# Mutating a nanobody against peptidyl-tRNA hydrolase

The target is peptidyl-tRNA hydrolase: MKQVIVVRSDLEMSKGKIAAQVAHASVIAAFEAYYNHREWFNEWWNSGQKKIVVKVRGEEELVKIYMEAISNGLPASIVRDAGLTELPPGTITAVAIGPAPDDRVDKLTGGLKLL

The starting nanobody, numbered sequentially along its chain: QVQLVESGGGLVQAGGSLRLSCAASGRTSHLQDTGWFRQAQGKEREFVATIRRIFGPTYYTNSVKGRFTISRDDATNTVYLQMNSLKPEDTAIYYCAATNAFSPDRPDLEELYDYWGQGTQVTVSS

This is the structural model for those sequences.
Amino acid sequence: MKQVIVVRSDLEMSKGKIAAQVAHASVIAAFEAYYNHREWFNEWWNSGQKKIVVKVRGEEELVKIYMEAISNGLPASIVRDAGLTELPPGTITAVAIGPAPDDRVDKLTGGLKLL
Amino acid sequence: QVQLVESGGGLVQAGGSLRLSCAASGRTSHLQDTGWFRQAQGKEREFVATIRRIFGPTYYTNSVKGRFTISRDDATNTVYLQMNSLKPEDTAIYYCAATNAFSPDRPDLEELYDYWGQGTQVTVSS
């Protein structure tokens, strides 16, 4: 079981801002798994909540990964920044996939580079 | 794809009440925020209220606090706006809006919402 969080490498975000976007995505996706895939959530939670952070170059690829995840019935989240600092309002910043079986997550994210 | 259909608008006397409904259909299981905006004739569309799916936090614009209540029925994928103590200045087209995205800090911006209904007219006569 793992969760993969995908961030944009084309945005100028401080380290703290990136960390906050990852955290937003991770928490919401974990909650989706808690409600809709409880056994996946429980195994992940009890085995150390493995997380991997990867990157993509733009919004289009990020949204595509999200749409593929939800169409395949995976726990997923997508984050829009409110535009309080650094970014325009409504900027899509991060997507999380899982917690889910490693092979299911890897089909969507296995080719992406680590952040 | 998500479709949103508003209902419950109409004509009401000042001090009266209406209940608006927003029925969501399609891929609704991932909606995070659902809420209401309104547009009076000759004005920009403004935020009214929103409800979040997780734990159900609610947010209101100041002019409607204490008079309007937003609620959600997960069994029917429907969000309600109970509007009490209506005033002539509440006259507007009311739009339902929804998003799959989690949007920290500011649920009140149109840019945060992906899906929009066609609107329902609310008219409050004095």

Every structure and binding outcome here is a computed prediction, not a measurement.

1. What happens when arginine 27 goes to glutamate and threonine 99 to valine? In the binder's CDR1, Arg27 hydrogen-bonds to the backbone of target Ile70, while CDR3's Thr99 grazes target Arg80. The predicted effect is strongly negative. Neither replacement keeps a steady contact. Glutamate cannot donate arginine's hydrogen bond, which may matter, though either mutation could be responsible.

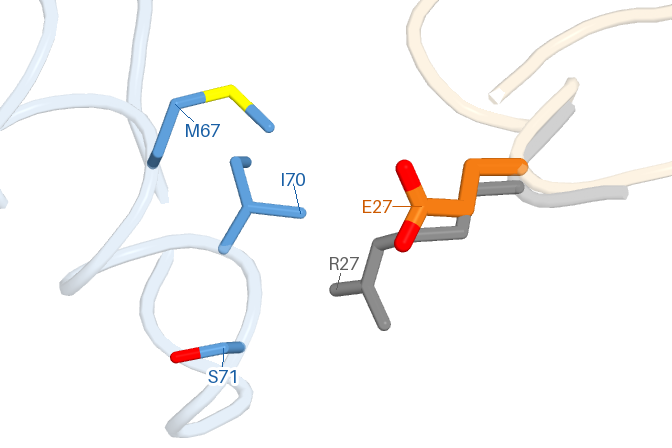
Arginine 27 to glutamate near Met67, Ile70 and Ser71, with the old side chain gray, the new one orange and target residues blue. Here and below, any dashes link polar atoms that lie close in one sampled model; the text counts only contacts that most of the models share.

2. How does threonine 99 to isoleucine fare alone? The threonine only brushes the target's Arg80. Against the running best, still the starting design, the predicted effect is strongly negative. The mutant cannot be placed reliably on the target. Both valine and isoleucine lack threonine's hydroxyl, which perhaps helps shape CDR3.

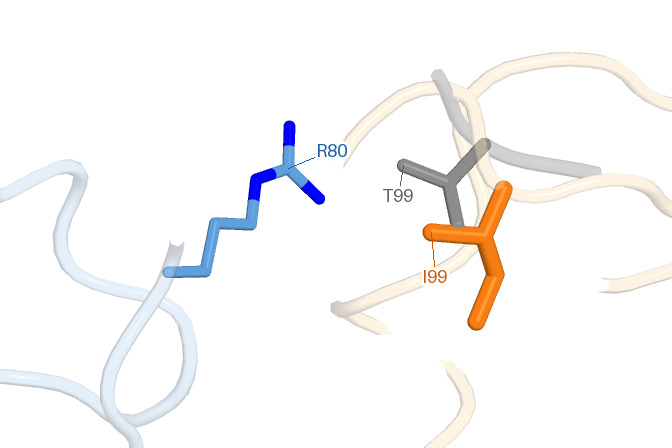
Threonine 99 to isoleucine, with target Arg80.

3. What about alanine 101 to tyrosine with leucine 112 to alanine, both in CDR3? Ala101 rests on the target's strand residues Ile78 and Arg80, and Leu112 lightly touches its Arg80, Asp81 and Gly90. This pair has a negative predicted effect. Tyr101 additionally reaches target Ile92, and Ala112 makes a backbone hydrogen bond to Arg80. The ring may crowd the strand, or the leucine may be missed.

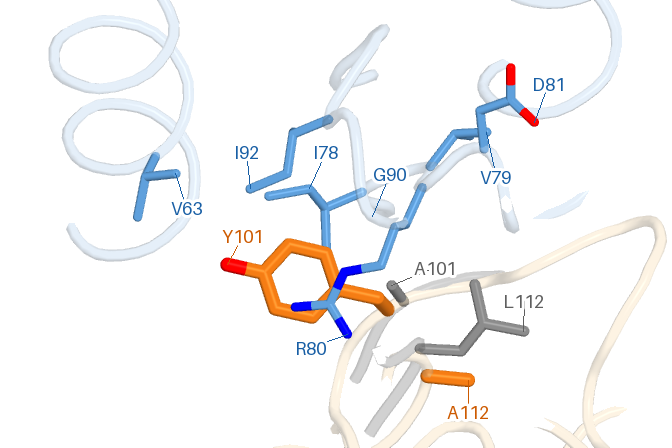
Alanine 101 to tyrosine and leucine 112 to alanine, with target residues including Ile78, Arg80 and Ile92.

4. What does arginine 53 to histidine do? This CDR2 arginine forms a salt bridge with Glu32 on a target helix. The predicted effect is neutral, and the running best stands. His53 has no lasting contact, and binder Asp105 now lies near the similarly charged target Asp81. The salt bridge apparently contributes little.

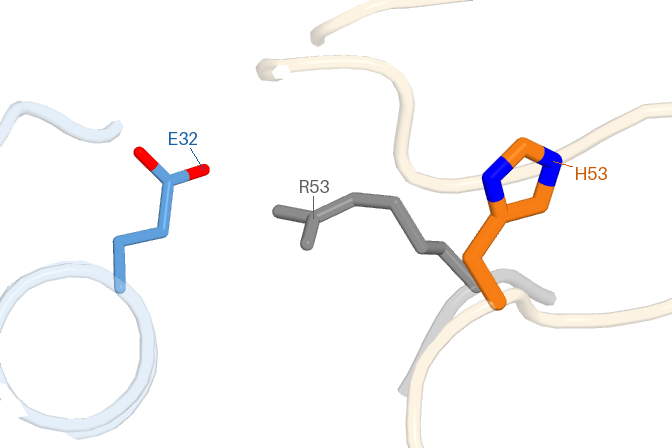
Arginine 53 to histidine, with target Glu32.

5. And phenylalanine 102 to methionine? In CDR3, Phe102 lies against the target's helical His24 and Ile28, while its backbone hydrogen-bonds with those of Ile78 and Arg80. Here the predicted effect is negative. Methionine keeps the backbone bonds and Ile28 but loses His24, and binder Asp105 again approaches target Asp81. A flat ring probably fills this space better than a flexible chain.

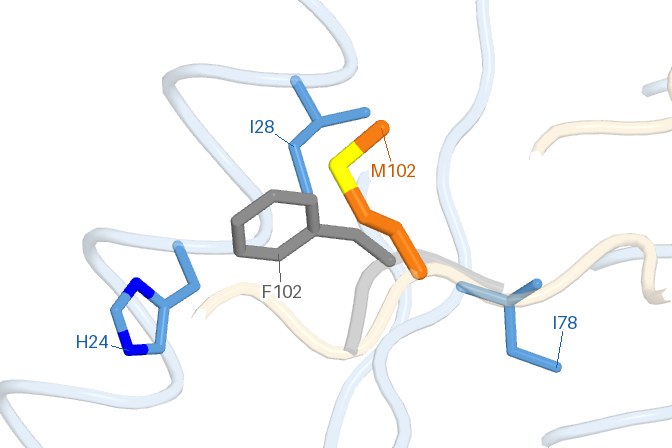
Phenylalanine 102 to methionine, with target His24, Ile28 and Ile78.

6. What comes of alanine 101 to glutamine plus arginine 106 to tyrosine? Ala101 touches the target's Ile78 and Arg80, and Arg106, further along CDR3, leans on its loop residues Ala82 and Leu84. The mutant's predicted effect is sharply negative. No trustworthy binding arrangement emerges. Enlarging position 101 is again a suspect, but the tyrosine cannot be excluded.

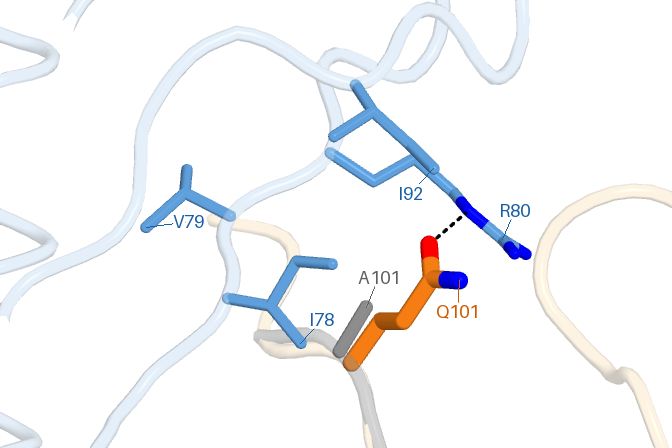
Alanine 101 to glutamine, with target Ile78, Val79, Arg80 and Ile92.

7. How do phenylalanine 102 to tyrosine and glutamate 111 to tyrosine fare together? Phe102 sits against target His24 and Ile28, and CDR3's Glu111 makes a backbone hydrogen bond to target Arg80. The predicted effect is positive, and this mutant becomes the running best. Tyr102 preserves the ring contacts and backbone pairing. Tyr111 covers the target's Ala82, Pro89 and Gly90 and hydrogen-bonds to Ala82's backbone, while binder Asp105 shifts from Leu84 to Ala82, near Asp81. Tyr111's new contacts are a plausible cause, though neither mutation is tested alone.

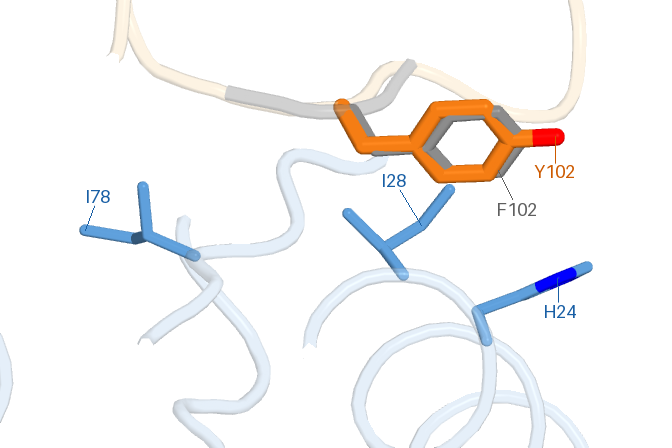
Phenylalanine 102 to tyrosine, with target His24, Ile28 and Ile78.

8. What follows from serine 103 to aspartate? This CDR3 serine just skims the target's Arg80. A large negative effect is predicted. Asp103 only grazes target Arg80, Asp81 and Ala82, while binder Ala101 loses Ile78, and binder Asp105 and Tyr111 stop packing against Ala82. Another negative charge near Asp81 may push the loop out of position.

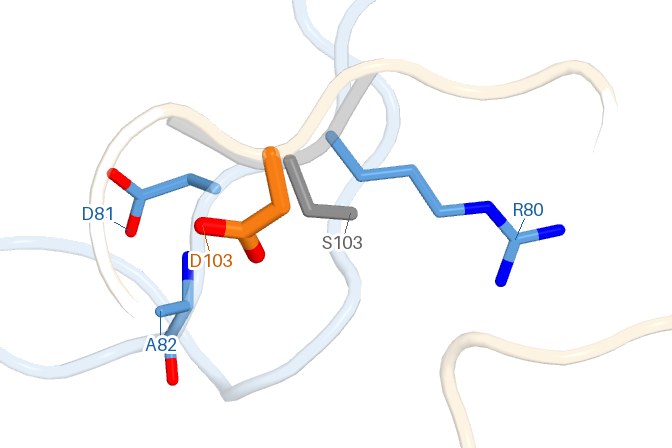
Serine 103 to aspartate, with target Arg80, Asp81 and Ala82.

9. What about alanine 101 to valine? In the running best, the alanine's methyl group meets target Ile78. The predicted effect is strongly negative. Valine also touches the target's Val79, Arg80 and Ile92, and binder Tyr111 gains a backbone bond to Arg80, yet Tyr111 and Asp105 lose their packing on Ala82. Every larger residue tried at 101 appears in a poorer mutant, suggesting that bulk here displaces the loop.

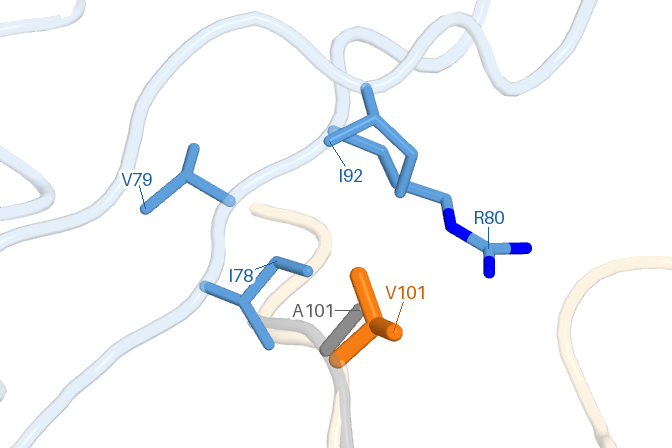
Alanine 101 to valine, with target Ile78, Val79, Arg80 and Ile92.

10. What if arginine 53 goes to tyrosine and arginine 106 to proline? The first pairs with target Glu32, and the second lies on target Ala82 and Leu84. The predicted effect is roughly nil, so neither is kept. Both replacements lack steady contacts, while binder Ser103 gains a hydrogen bond to target Arg80's backbone. Both arginines look dispensable, unless opposing effects cancel.

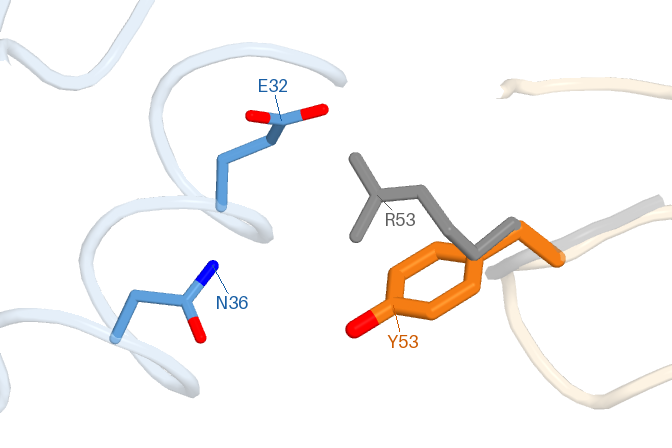
Arginine 53 to tyrosine, with target Glu32 and Asn36.

11. How does asparagine 100 to tryptophan combine with tyrosine 111 to leucine? CDR3's Asn100 touches Tyr66 on a target helix, and Tyr111 spans the target's Ala82, Pro89 and Gly90. Together they give a negative predicted effect. Trp100 adds target Met67 and Ile78, and binder Asp105 regains Leu84, but Leu111 retains only Pro89. Losing tyrosine's broad face and hydrogen bond could explain this, as could tryptophan's bulk.

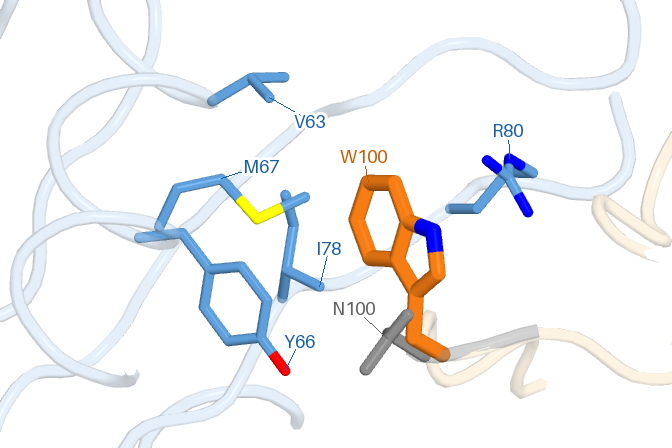
Asparagine 100 to tryptophan, with target residues including Tyr66, Met67 and Ile78.

12. What does tyrosine 102 to threonine do? The tyrosine sits against target His24 and Ile28 and pairs its backbone with Ile78 and Arg80. The prediction is a large negative effect. Threonine keeps these contacts and adds a hydrogen bond to His24, so contacts alone do not explain the drop. Taken with the methionine mutant, it suggests that an aromatic ring's size and shape matter here.

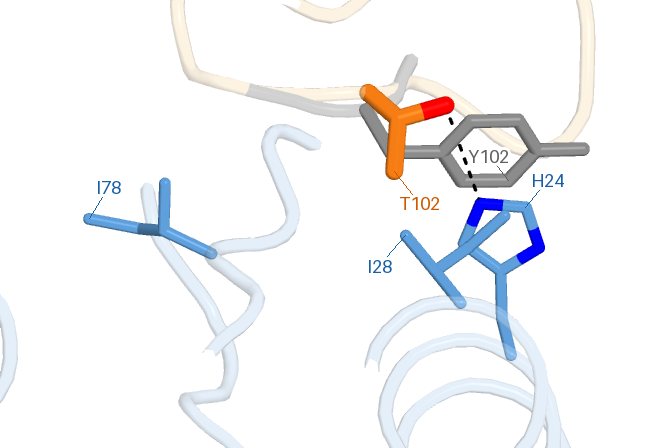
Tyrosine 102 to threonine, with target His24, Ile28 and Ile78.

13. And isoleucine 54 to phenylalanine? In CDR2, Ile54 nestles against the target's helical Phe31 and Tyr35. The predicted effect is positive, making this the running best. Phe54 keeps both neighbors and also meets target Glu32. Its broader ring probably covers this aromatic patch more fully.

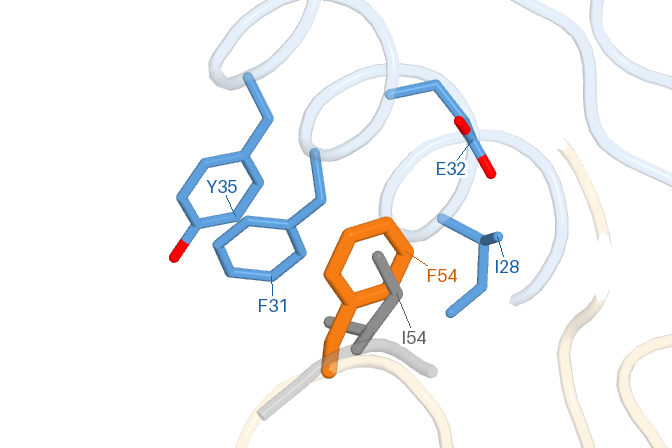
Isoleucine 54 to phenylalanine, with target Ile28, Phe31, Glu32 and Tyr35.

14. What happens with glycine 56 to serine and arginine 106 to glycine? CDR2's Gly56 has no regular target partner, while Arg106 rests on target Ala82 and Leu84. A positive effect is predicted, and both mutations join the running best. Neither new residue holds a steady contact, and packing is lost between binder Arg27 and target Ser71, and between binder Ala101 and target Arg80. The contacts do not account for the gain, which might reflect altered loop flexibility.

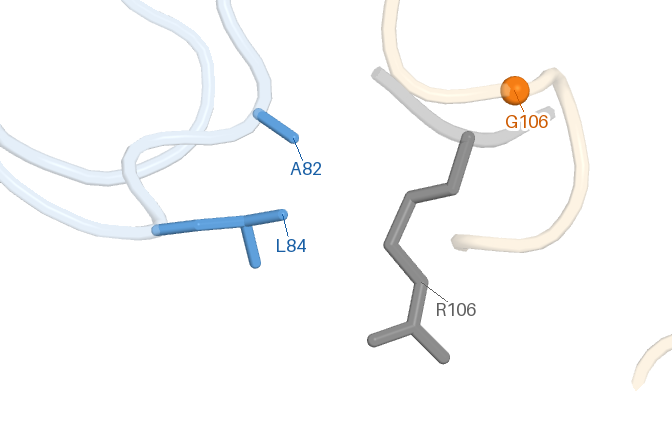
Arginine 106 to glycine, with target Ala82 and Leu84.

15. What about proline 104 to glutamine with leucine 112 to isoleucine? CDR3's Pro104 touches target His24 and Val79, while Leu112 lies against target Arg80 and bonds to it through the backbone. The predicted effect is strongly negative. Gln104 hydrogen-bonds to target Gln21 and His24 but loses Val79, and Ile112 loses the backbone bond. Binder Asn100 and Asp105 also lose hydrogen bonds, to Tyr66 and Ala82 respectively. Proline may brace the loop, although the isoleucine could share the blame.

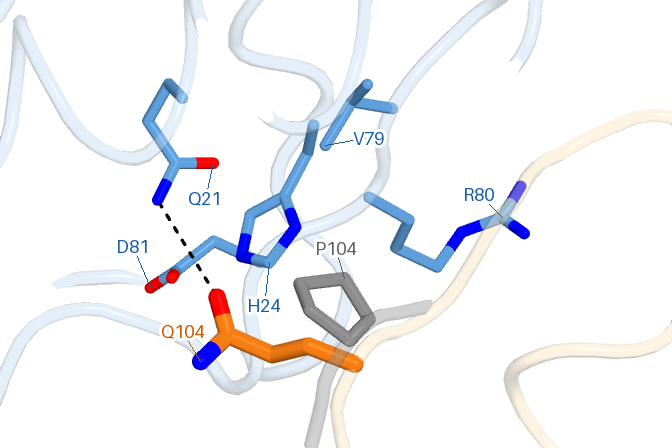
Proline 104 to glutamine, with target residues including Gln21, His24 and Val79.

The best design overall is mutant 14, carrying Phe54, Ser56, Tyr102, Gly106 and Tyr111. Its predicted effect relative to the start is strongly positive, and its interface is modelled with confidence.

Its sequence is: QVQLVESGGGLVQAGGSLRLSCAASGRTSHLQDTGWFRQAQGKEREFVATIRRFFSPTYYTNSVKGRFTISRDDATNTVYLQMNSLKPEDTAIYYCAATNAYSPDGPDLEYLYDYWGQGTQVTVSS

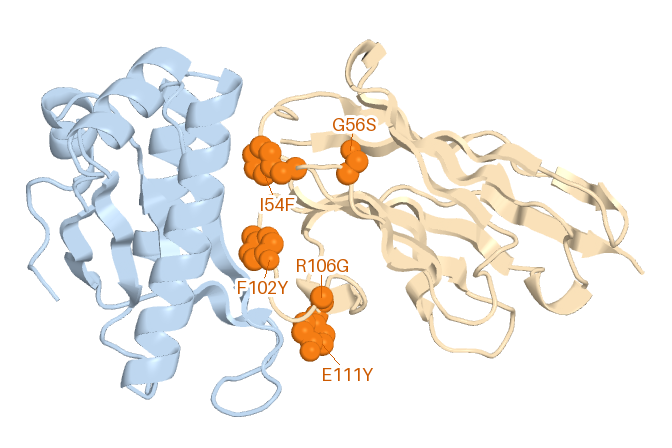
The final complex, with the target pale blue, the binder pale orange and side chains that differ from the start as orange spheres.

So what does this target want? The predictions favor a CDR3 that pairs its backbone with the target's strand at Ile78 and Arg80, with a small alanine at binder position 101 and an aromatic ring at 102 against target His24 and Ile28. They also favor phenylalanine at 54 against target Phe31 and Tyr35 and, on evidence from paired mutations, tyrosine at 111 over target Ala82, Pro89 and Gly90.

Binder Thr99 and Ser103 look worth keeping despite their faint contacts. So, less certainly, do Arg27, Asn100, Pro104 and Leu112, which are only changed in pairs. Positions 53 and 106 appear not to need arginine. The predictions argue against bulk at 101, losing the ring at 102, a hydrophobic replacement at 99 and aspartate at 103, even when the new side chain touches more of the target.